# Substitutions in a minibinder against a bacterial nucleotidyltransferase family protein

The target is a bacterial protein of the nucleotidyltransferase family, possibly a single domain of it, and the binder is an 83-residue helical miniprotein.

Target sequence: MNLMKILQNKKEEILSIAQSHGAISLRLFGSLARGDDHPESDIDFLVEMEPGRSLLDLIAMKHEIEDLIHKKVDVLTEQALSPYIRKDVLRDSIAL

Starting binder: PSEEREEERFFLALLLLTAAVNFSREGNWDKAEIIFRVLERMVPGDELARIKEYYKEHEPRIRSVSPELRDALVRVAERYLRR

The two are predicted to dock like this:
């Protein structure tokens, strides 16, 4: 089962986890968003966090999603993206 | 001997986590992410969970990291990540 199918099967649960930790939005980026992923690819999420949230929320979100789907996950905010790639990442990102 | 090094790593990881939490709460997610990348490389994922739990349990007694030290930690983190 490919990575995108795994995510779509668990979409509501993933969104619920993210929302419980203060995510305003959750998008995919990286190889999965470009369509050039492979089975060993990390799953890269781009998140917008409610004001007042902290890294603790992001860590919890990452771990809970990893536990749900049994795949390595990275979670980044827009501000954490390198300035050199930020525009391209935002353009290519897709809604879960 | 390995216990002593683990204790040193734990307290350094706690310092890094505190700084990253301070940055993120202030909206400085770029600096928080730089420190978090070091933290992830320094400790296994299950150890990171324990450090997070310790932080939350003791947060009222954990002092904020000064702005000067936070910025120094970012510079050290950036050098570490380049290796």
């Amino acid at each position: 089962m490919n990575l995108m199918k795994i995510l779509q099967n668990k979409k509501e649960e993933i969104l619920s986890i993210a929302q419980s930790h203060g995510a305003i939005s959750l998008r995919l980026f990286g190889s999965l968003a470009r369509g050039d992923d492979h089975p060993e690819s990390d799953i890269d999420f781009l998140v917008e966090m409610e004001p007042g949230r902290s890294l603790l929320d992001l860590i919890a979100m990452k771990h809970e999603i990893e536990d749900l789907i049994h795949k390595k996950v990275d979670v980044l905010t827009e501000q954490a993206l390198s300035p050199y790639i930020r525009k391209d990442v935002l353009r290519d990102s897709i809604a879960l | 001997p390995s216990e002593e090094r683990e204790e040193e790593r734990f307290f350094l990881a706690l310092l890094l986590l505190t700084a990253a939490v301070n940055f993120s709460r202030e909206g400085n997610w770029d600096k928080a992410e730089i420190i978090f990348r070091v933290l992830e490389r320094m400790v296994p994922g299950d150890e990171l969970a324990r450090i997070k739990e310790y932080y939350k349990e003791h947060e009222p007694r954990i002092r904020s990291v000064s702005p000067e030290l936070r910025d120094a930690l970012v510079r050290v983190a950036e050098r570490y990540l380049r290796r």

All structures and binding outcomes here are computed, with none measured experimentally.

The binder meets the target with three helices. On helix 1, Leu17 and Val21 rest against target Leu56, and Ser24 hydrogen-bonds to the backbone of target Leu55. On helix 2, Trp29 nestles among target Met49, Arg53, Ser54, Leu55, Leu58, Thr77 and Gln79, while Glu40 forms a salt bridge with target Lys62. Helix 3 brings Lys52 and Tyr55 alongside target Leu56.

Each variant is built on the baseline, the best design so far, and compared with it.

## A20H

Ala20, on binder helix 1, grazes target Leu55. Judged against the baseline, A20H is predicted to bind far more weakly. The variant cannot be placed reliably on the target, so its contacts are unknown. A bulky, polar imidazole probably finds too little room beside the leucine.

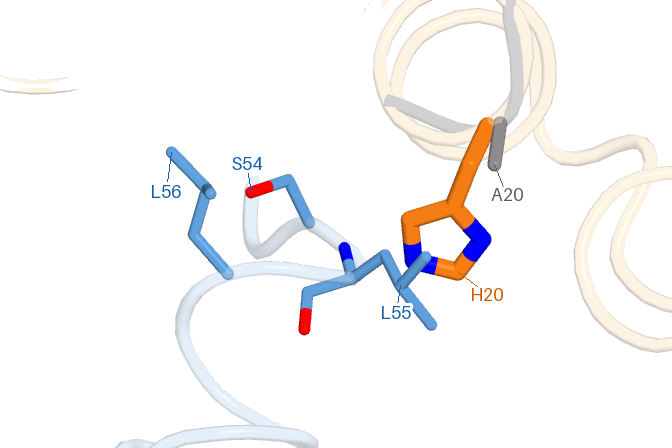
A20H laid onto the earlier design's pose near target Ser54, Leu55 and Leu56, with the old side chain gray, the new one orange and target residues blue. Only one of the repeated predictions is pictured each time, with dashes for its possible hydrogen bonds; the discussion ignores those that don't recur across predictions.

## F36L

Phe36, on binder helix 2, lies against target Leu55 and Ile59. The F36L substitution boosts predicted affinity and joins the baseline. Leucine keeps the same partners, which suggests that a smaller aliphatic side chain fits this hydrophobic patch more comfortably than a rigid ring.

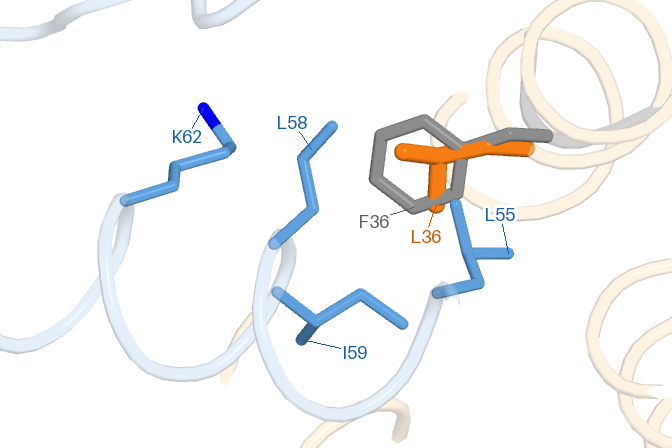
F36L with target Leu55, Leu58, Ile59 and Lys62.

## A32I and E33D

On binder helix 2, Ala32 brushes target Leu55. Glu33 touches target Leu76, Thr77 and Ala80, and hydrogen-bonds to both the backbone and side chain of Thr77. With A32I and E33D, predicted binding falls sharply. No dependable binding arrangement emerges. Isoleucine may crowd Leu55, or the shorter aspartate may miss its hydrogen bonds, but the effects cannot be separated.

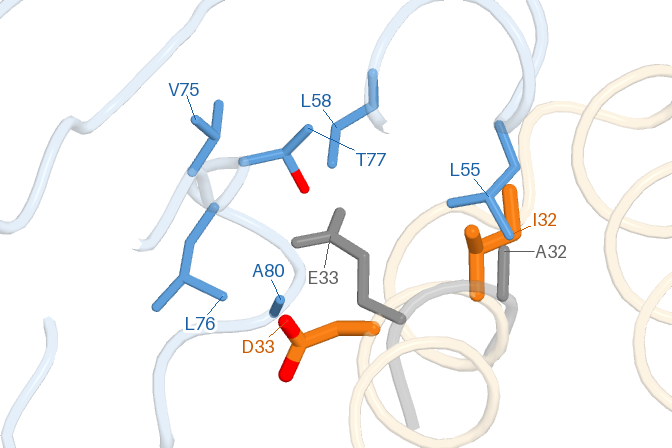
A32I and E33D laid onto the earlier design's pose near target Leu55, Leu76, Thr77 and Ala80.

## L48A

Leu48, on binder helix 3, makes only glancing contact with target His63. The L48A variant is computed to be strongly affinity-lowering. Alanine has no lasting target contact, and other interactions disappear: binder Ala20 against target Leu55, and the hydrogen bonds involving the backbone from binder Trp29 to target Gln79 and from binder Glu33 to target Thr77. These distant losses suggest that Leu48 helps hold the binder's helices in position.

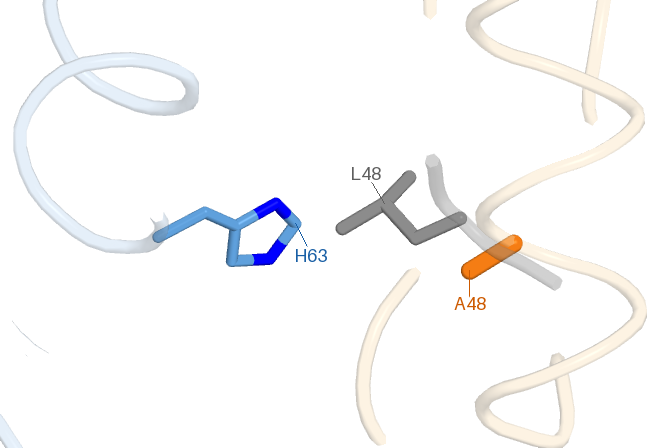
L48A with target His63.

## R37F and L48M

Binder Arg37, on helix 2, just reaches target Leu76, while Leu48 skims target His63. In the modelled complex, R37F with L48M is an affinity-reducing change. Phe37 finds no regular partner, and Met48 only brushes target Ile59. Neither hydrophobic replacement builds a substantial contact, though either could account for the loss.

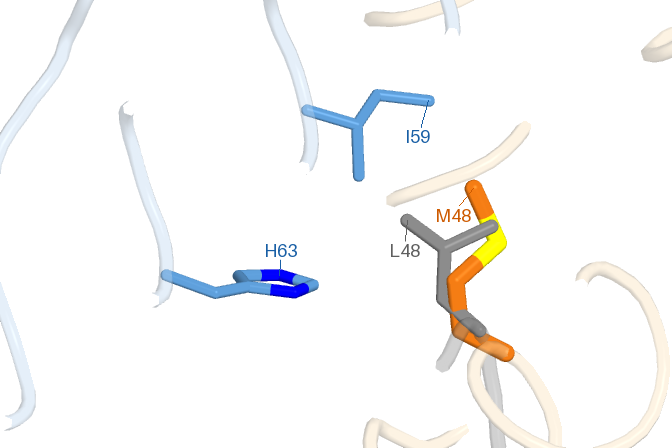
L48M with target Ile59 and His63.

## A49R

Ala49, on binder helix 3, sits at the fringe of target His63. Against the baseline, A49R confers improved predicted binding and is carried forward. Arginine lies along His63 and forms salt bridges with target Glu66 and Asp67. Its length and positive charge likely let it use an acidic patch that alanine cannot reach.

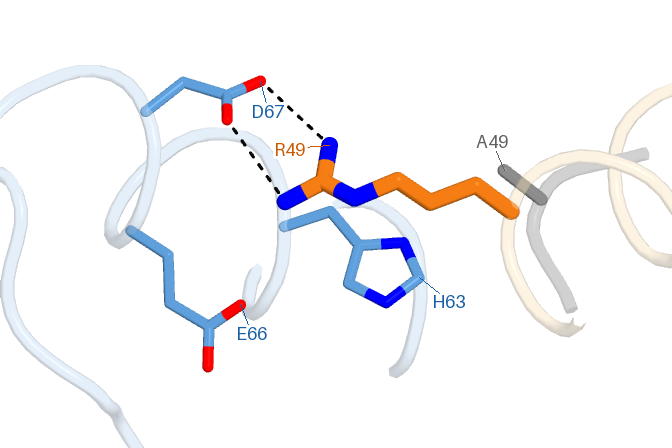
A49R with target His63, Glu66 and Asp67.

## R37Q and R49H

Binder Arg37 now grazes target Ala80, and Arg49 engages target His63, Glu66 and Asp67. Together, R37Q and R49H compromise predicted affinity. Gln37 makes no persistent contact. His49 stays against His63 but loses the salt bridges, while binder Lys52 picks up target Ala60. Losing the charge pairing is a plausible cause, although R37Q may contribute.

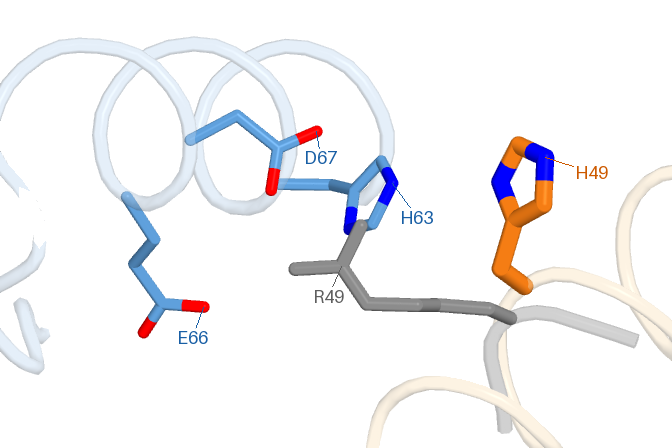
R49H with target His63, Glu66 and Asp67.

## K31R

Lys31, on binder helix 2, has no stable contact with the target. K31R leaves predicted binding about flat, and the baseline keeps lysine. Arginine also stays clear of the target, although binder Asp30 gains a backbone hydrogen bond to target Gln79. Exchanging positive side chains away from the interface seems to matter little.

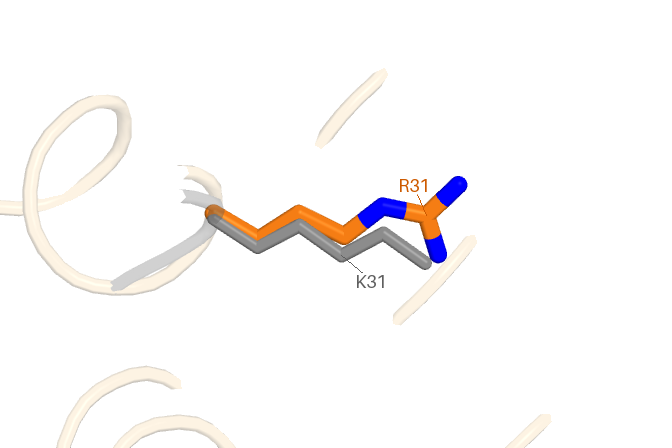
K31R, with no target residue close enough to be drawn.

## E33N

Binder Glu33 hydrogen-bonds to target Thr77 and its backbone while resting against Leu76 and Ala80. The E33N variant is predicted to be severely affinity-lowering. Asparagine retains a hydrogen bond to Thr77 and touches Ala80, but loses Leu76 and the Thr77 backbone. Binder Gly27 and Trp29 lose their backbone hydrogen bonds to target Gln79, and Trp29 leaves target Arg53.

New hydrogen bonds, from binder Arg37 to the target Ala80 backbone and from binder Lys52 to target His63, do not compensate. The shorter side chain may force the binder to shift.

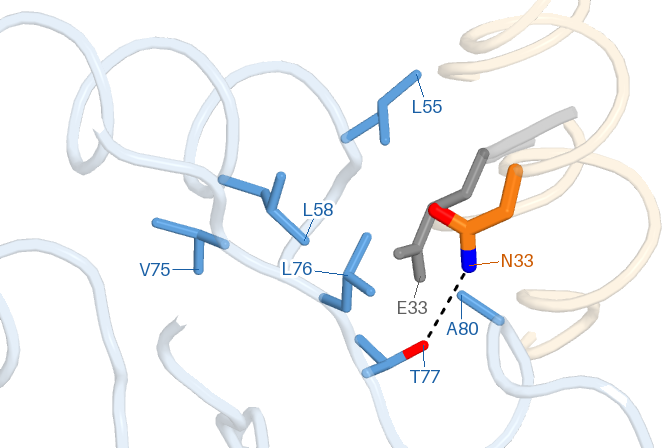
E33N with target Val75, Leu76, Thr77 and Ala80.

## R25N and E59L

Binder Arg25, on helix 1, leans against target Ser54, and binder Glu59, on helix 3, lightly touches target Leu56. R25N with E59L is computed to be a strongly affinity-reducing change. The prediction gives no trustworthy placement of the binder. Both substitutions remove a charge, but the contacts cannot show which matters.

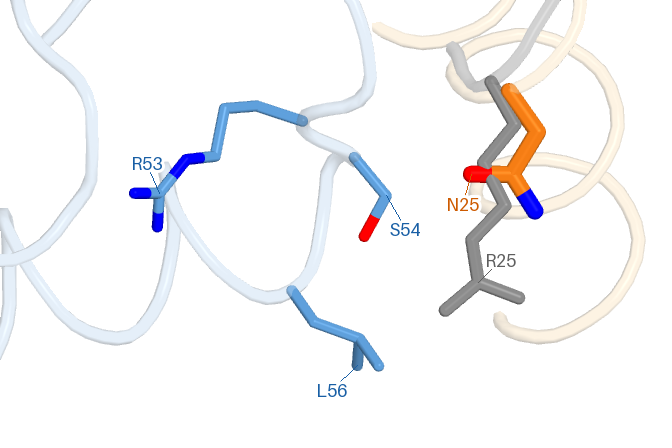
R25N laid onto the earlier design's pose near target Arg53, Ser54 and Leu56.

## E59Y

Here binder Glu59, at the edge of target Leu56, changes alone. Relative to the baseline, E59Y confers greatly diminished predicted binding. Tyrosine makes no consistent target contact, and the salt bridge between binder Glu40 and target Lys62 disappears. The effect may be indirect, since the local contacts do not explain it.

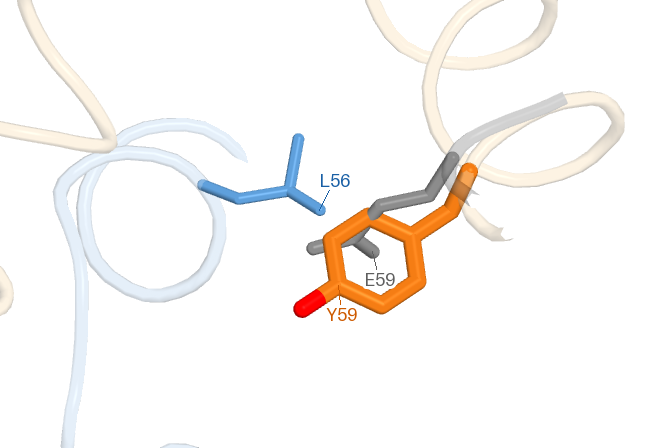
E59Y with target Leu56.

## A20D and R37L

Binder Ala20 and Arg37 lightly touch target Leu55 and Ala80, respectively. Combining A20D and R37L drastically compromises predicted affinity. The complex has no reliable predicted arrangement. Like histidine earlier, aspartate puts a larger polar group beside Leu55, which may be the difficulty, though R37L cannot be excluded.

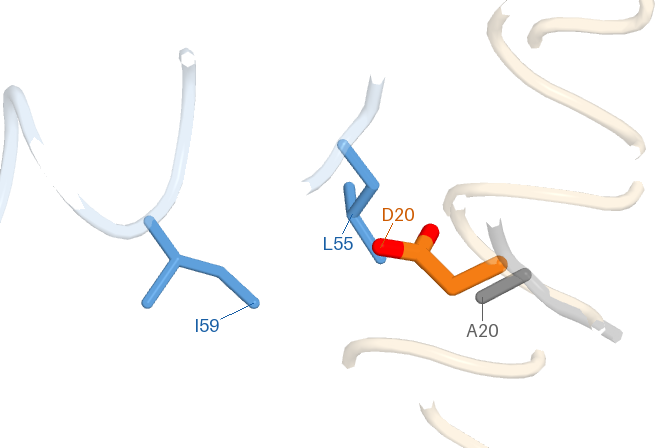
A20D laid onto the earlier design's pose near target Leu55 and Ile59.

## E33Q and K52V

Binder Glu33 hydrogen-bonds to target Thr77, and binder Lys52, on helix 3, lies against target Ile59. With E33Q and K52V, predicted binding goes up, and both enter the baseline.

Glutamine keeps the Thr77 hydrogen bonds and the contacts with Leu76 and Ala80, and adds a hydrogen bond to the backbone of target Val75. Its amide has glutamate's reach but can donate hydrogen bonds as well as accept them. Valine offers Ile59 a purely hydrophobic partner. Meanwhile, target Leu56 gains binder Lys56 and loses binder Leu17. Either substitution, or both, could supply the gain.

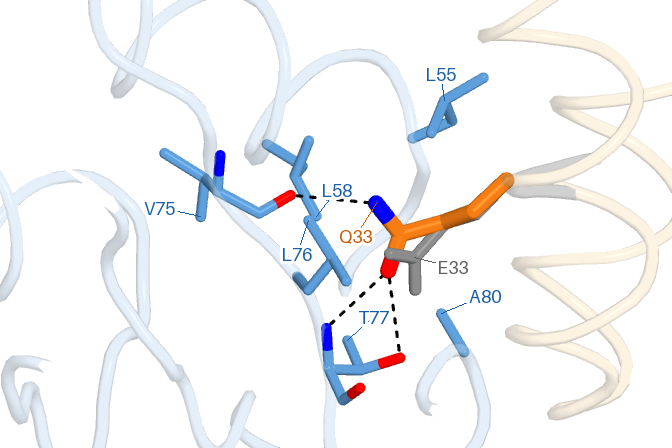
E33Q with target Val75, Leu76, Thr77 and Ala80.

## L48N and R49K

In this baseline, binder Leu48 and Arg49 both rest against target His63, and Arg49 pairs with target Asp67. The variant with L48N and R49K is predicted to be affinity-lowering. Lysine preserves both of arginine's contacts, whereas asparagine only skims His63. That points toward the loss of leucine, without isolating it.

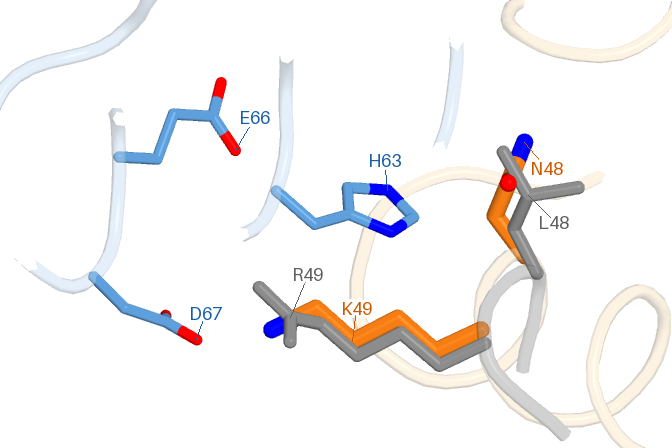
L48N and R49K with target His63, Glu66 and Asp67.

## R37K

Binder Arg37 has no sustained target contact in the current baseline. In the modelled complex, R37K is a roughly affinity-neutral change, so arginine stays. Lysine makes no lasting contact either, and probably serves equally well as a positive surface residue.

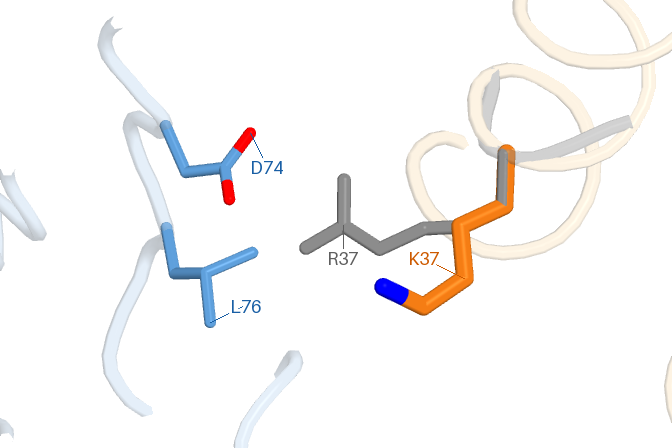
R37K with target Asp74 and Leu76.

## Q33R

Binder Gln33 hydrogen-bonds to the target's Val75 backbone and to Thr77. Compared with the baseline, Q33R confers diminished predicted binding. Arginine still touches target Leu76 and Ala80, but trades those hydrogen bonds for a salt bridge with target Asp74. Binder Glu40 no longer sits near the like-charged Asp74, yet binder Trp29 loses its hold on target Gln79. The better charge pairing apparently does not repay the lost hydrogen bonds.

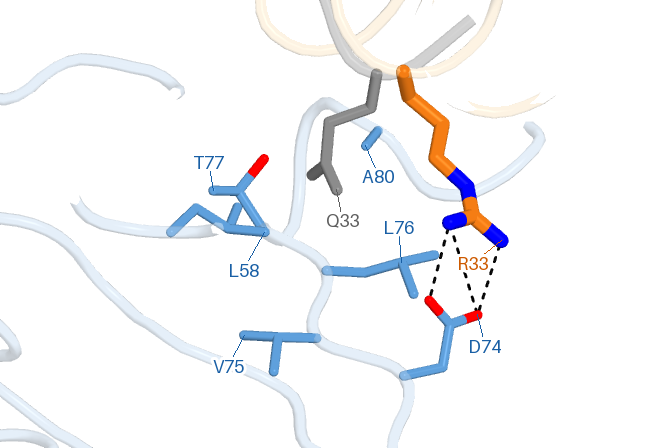
Q33R with target Asp74, Val75, Leu76, Thr77 and Ala80.

## Q33Y and L48H

Binder Gln33 bonds to target Val75 and Thr77, and binder Leu48 lies against target His63. Together, Q33Y and L48H sharply compromise predicted affinity. Tyrosine touches target Leu58, Val75, Leu76 and Ala80 and keeps the Val75 backbone hydrogen bond, but loses Thr77. His48 contacts target Ile59 instead of His63.

Binder Trp29 also loses target Met49 and its hydrogen bond to Gln79, and binder Lys56 leaves target Leu56. The new rings may displace the binder, though their shares cannot be separated.

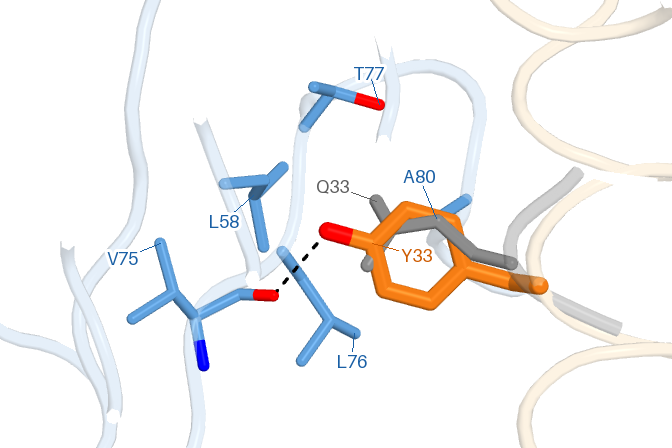
Q33Y with target Leu58, Val75, Leu76, Thr77 and Ala80.

## The resulting design

The best design carries E33Q, F36L, A49R and K52V. It is predicted to bind far better than the starting binder, with a confidently modelled interface.

Final binder: PSEEREEERFFLALLLLTAAVNFSREGNWDKAQIILRVLERMVPGDELRRIVEYYKEHEPRIRSVSPELRDALVRVAERYLRR

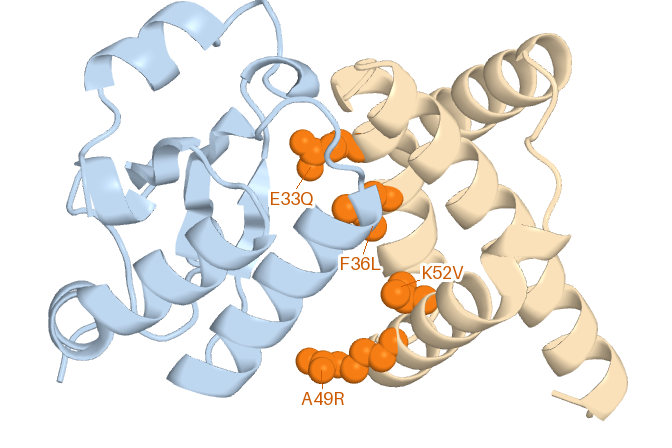
The whole final complex, with the target pale blue, the binder pale orange and side chains that differ from the start as orange spheres.

## What this target wants from a binder

The predictions favor hydrophobic cover for target Leu55, Leu56 and Ile59, supplied by binder Val21, Leu36, Val52 and Tyr55. Leucine is preferred to phenylalanine at binder position 36. Binder Trp29 makes broad contact nearby, supported by hydrogen bonds from Ser24 and Gly27, although these residues were never varied.

At binder position 33, the predictions favor a side chain of glutamine's length that hydrogen-bonds to target Thr77 and, ideally, the Val75 backbone. Variants with shorter or bulkier residues there all fare worse. At binder position 49, they favor a long, positive side chain that reaches past target His63 to Asp67, alongside the salt bridge from binder Glu40 to target Lys62.

Light contact does not make a position free to change. The predictions favor keeping binder Ala20, Leu48 and Glu59, and avoiding larger polar groups beside target Leu55. Lysine and arginine appear interchangeable at binder positions 31 and 37. Above all, they disfavor substitutions that buy a new contact at the expense of the hydrogen bonds around target Thr77 and Gln79.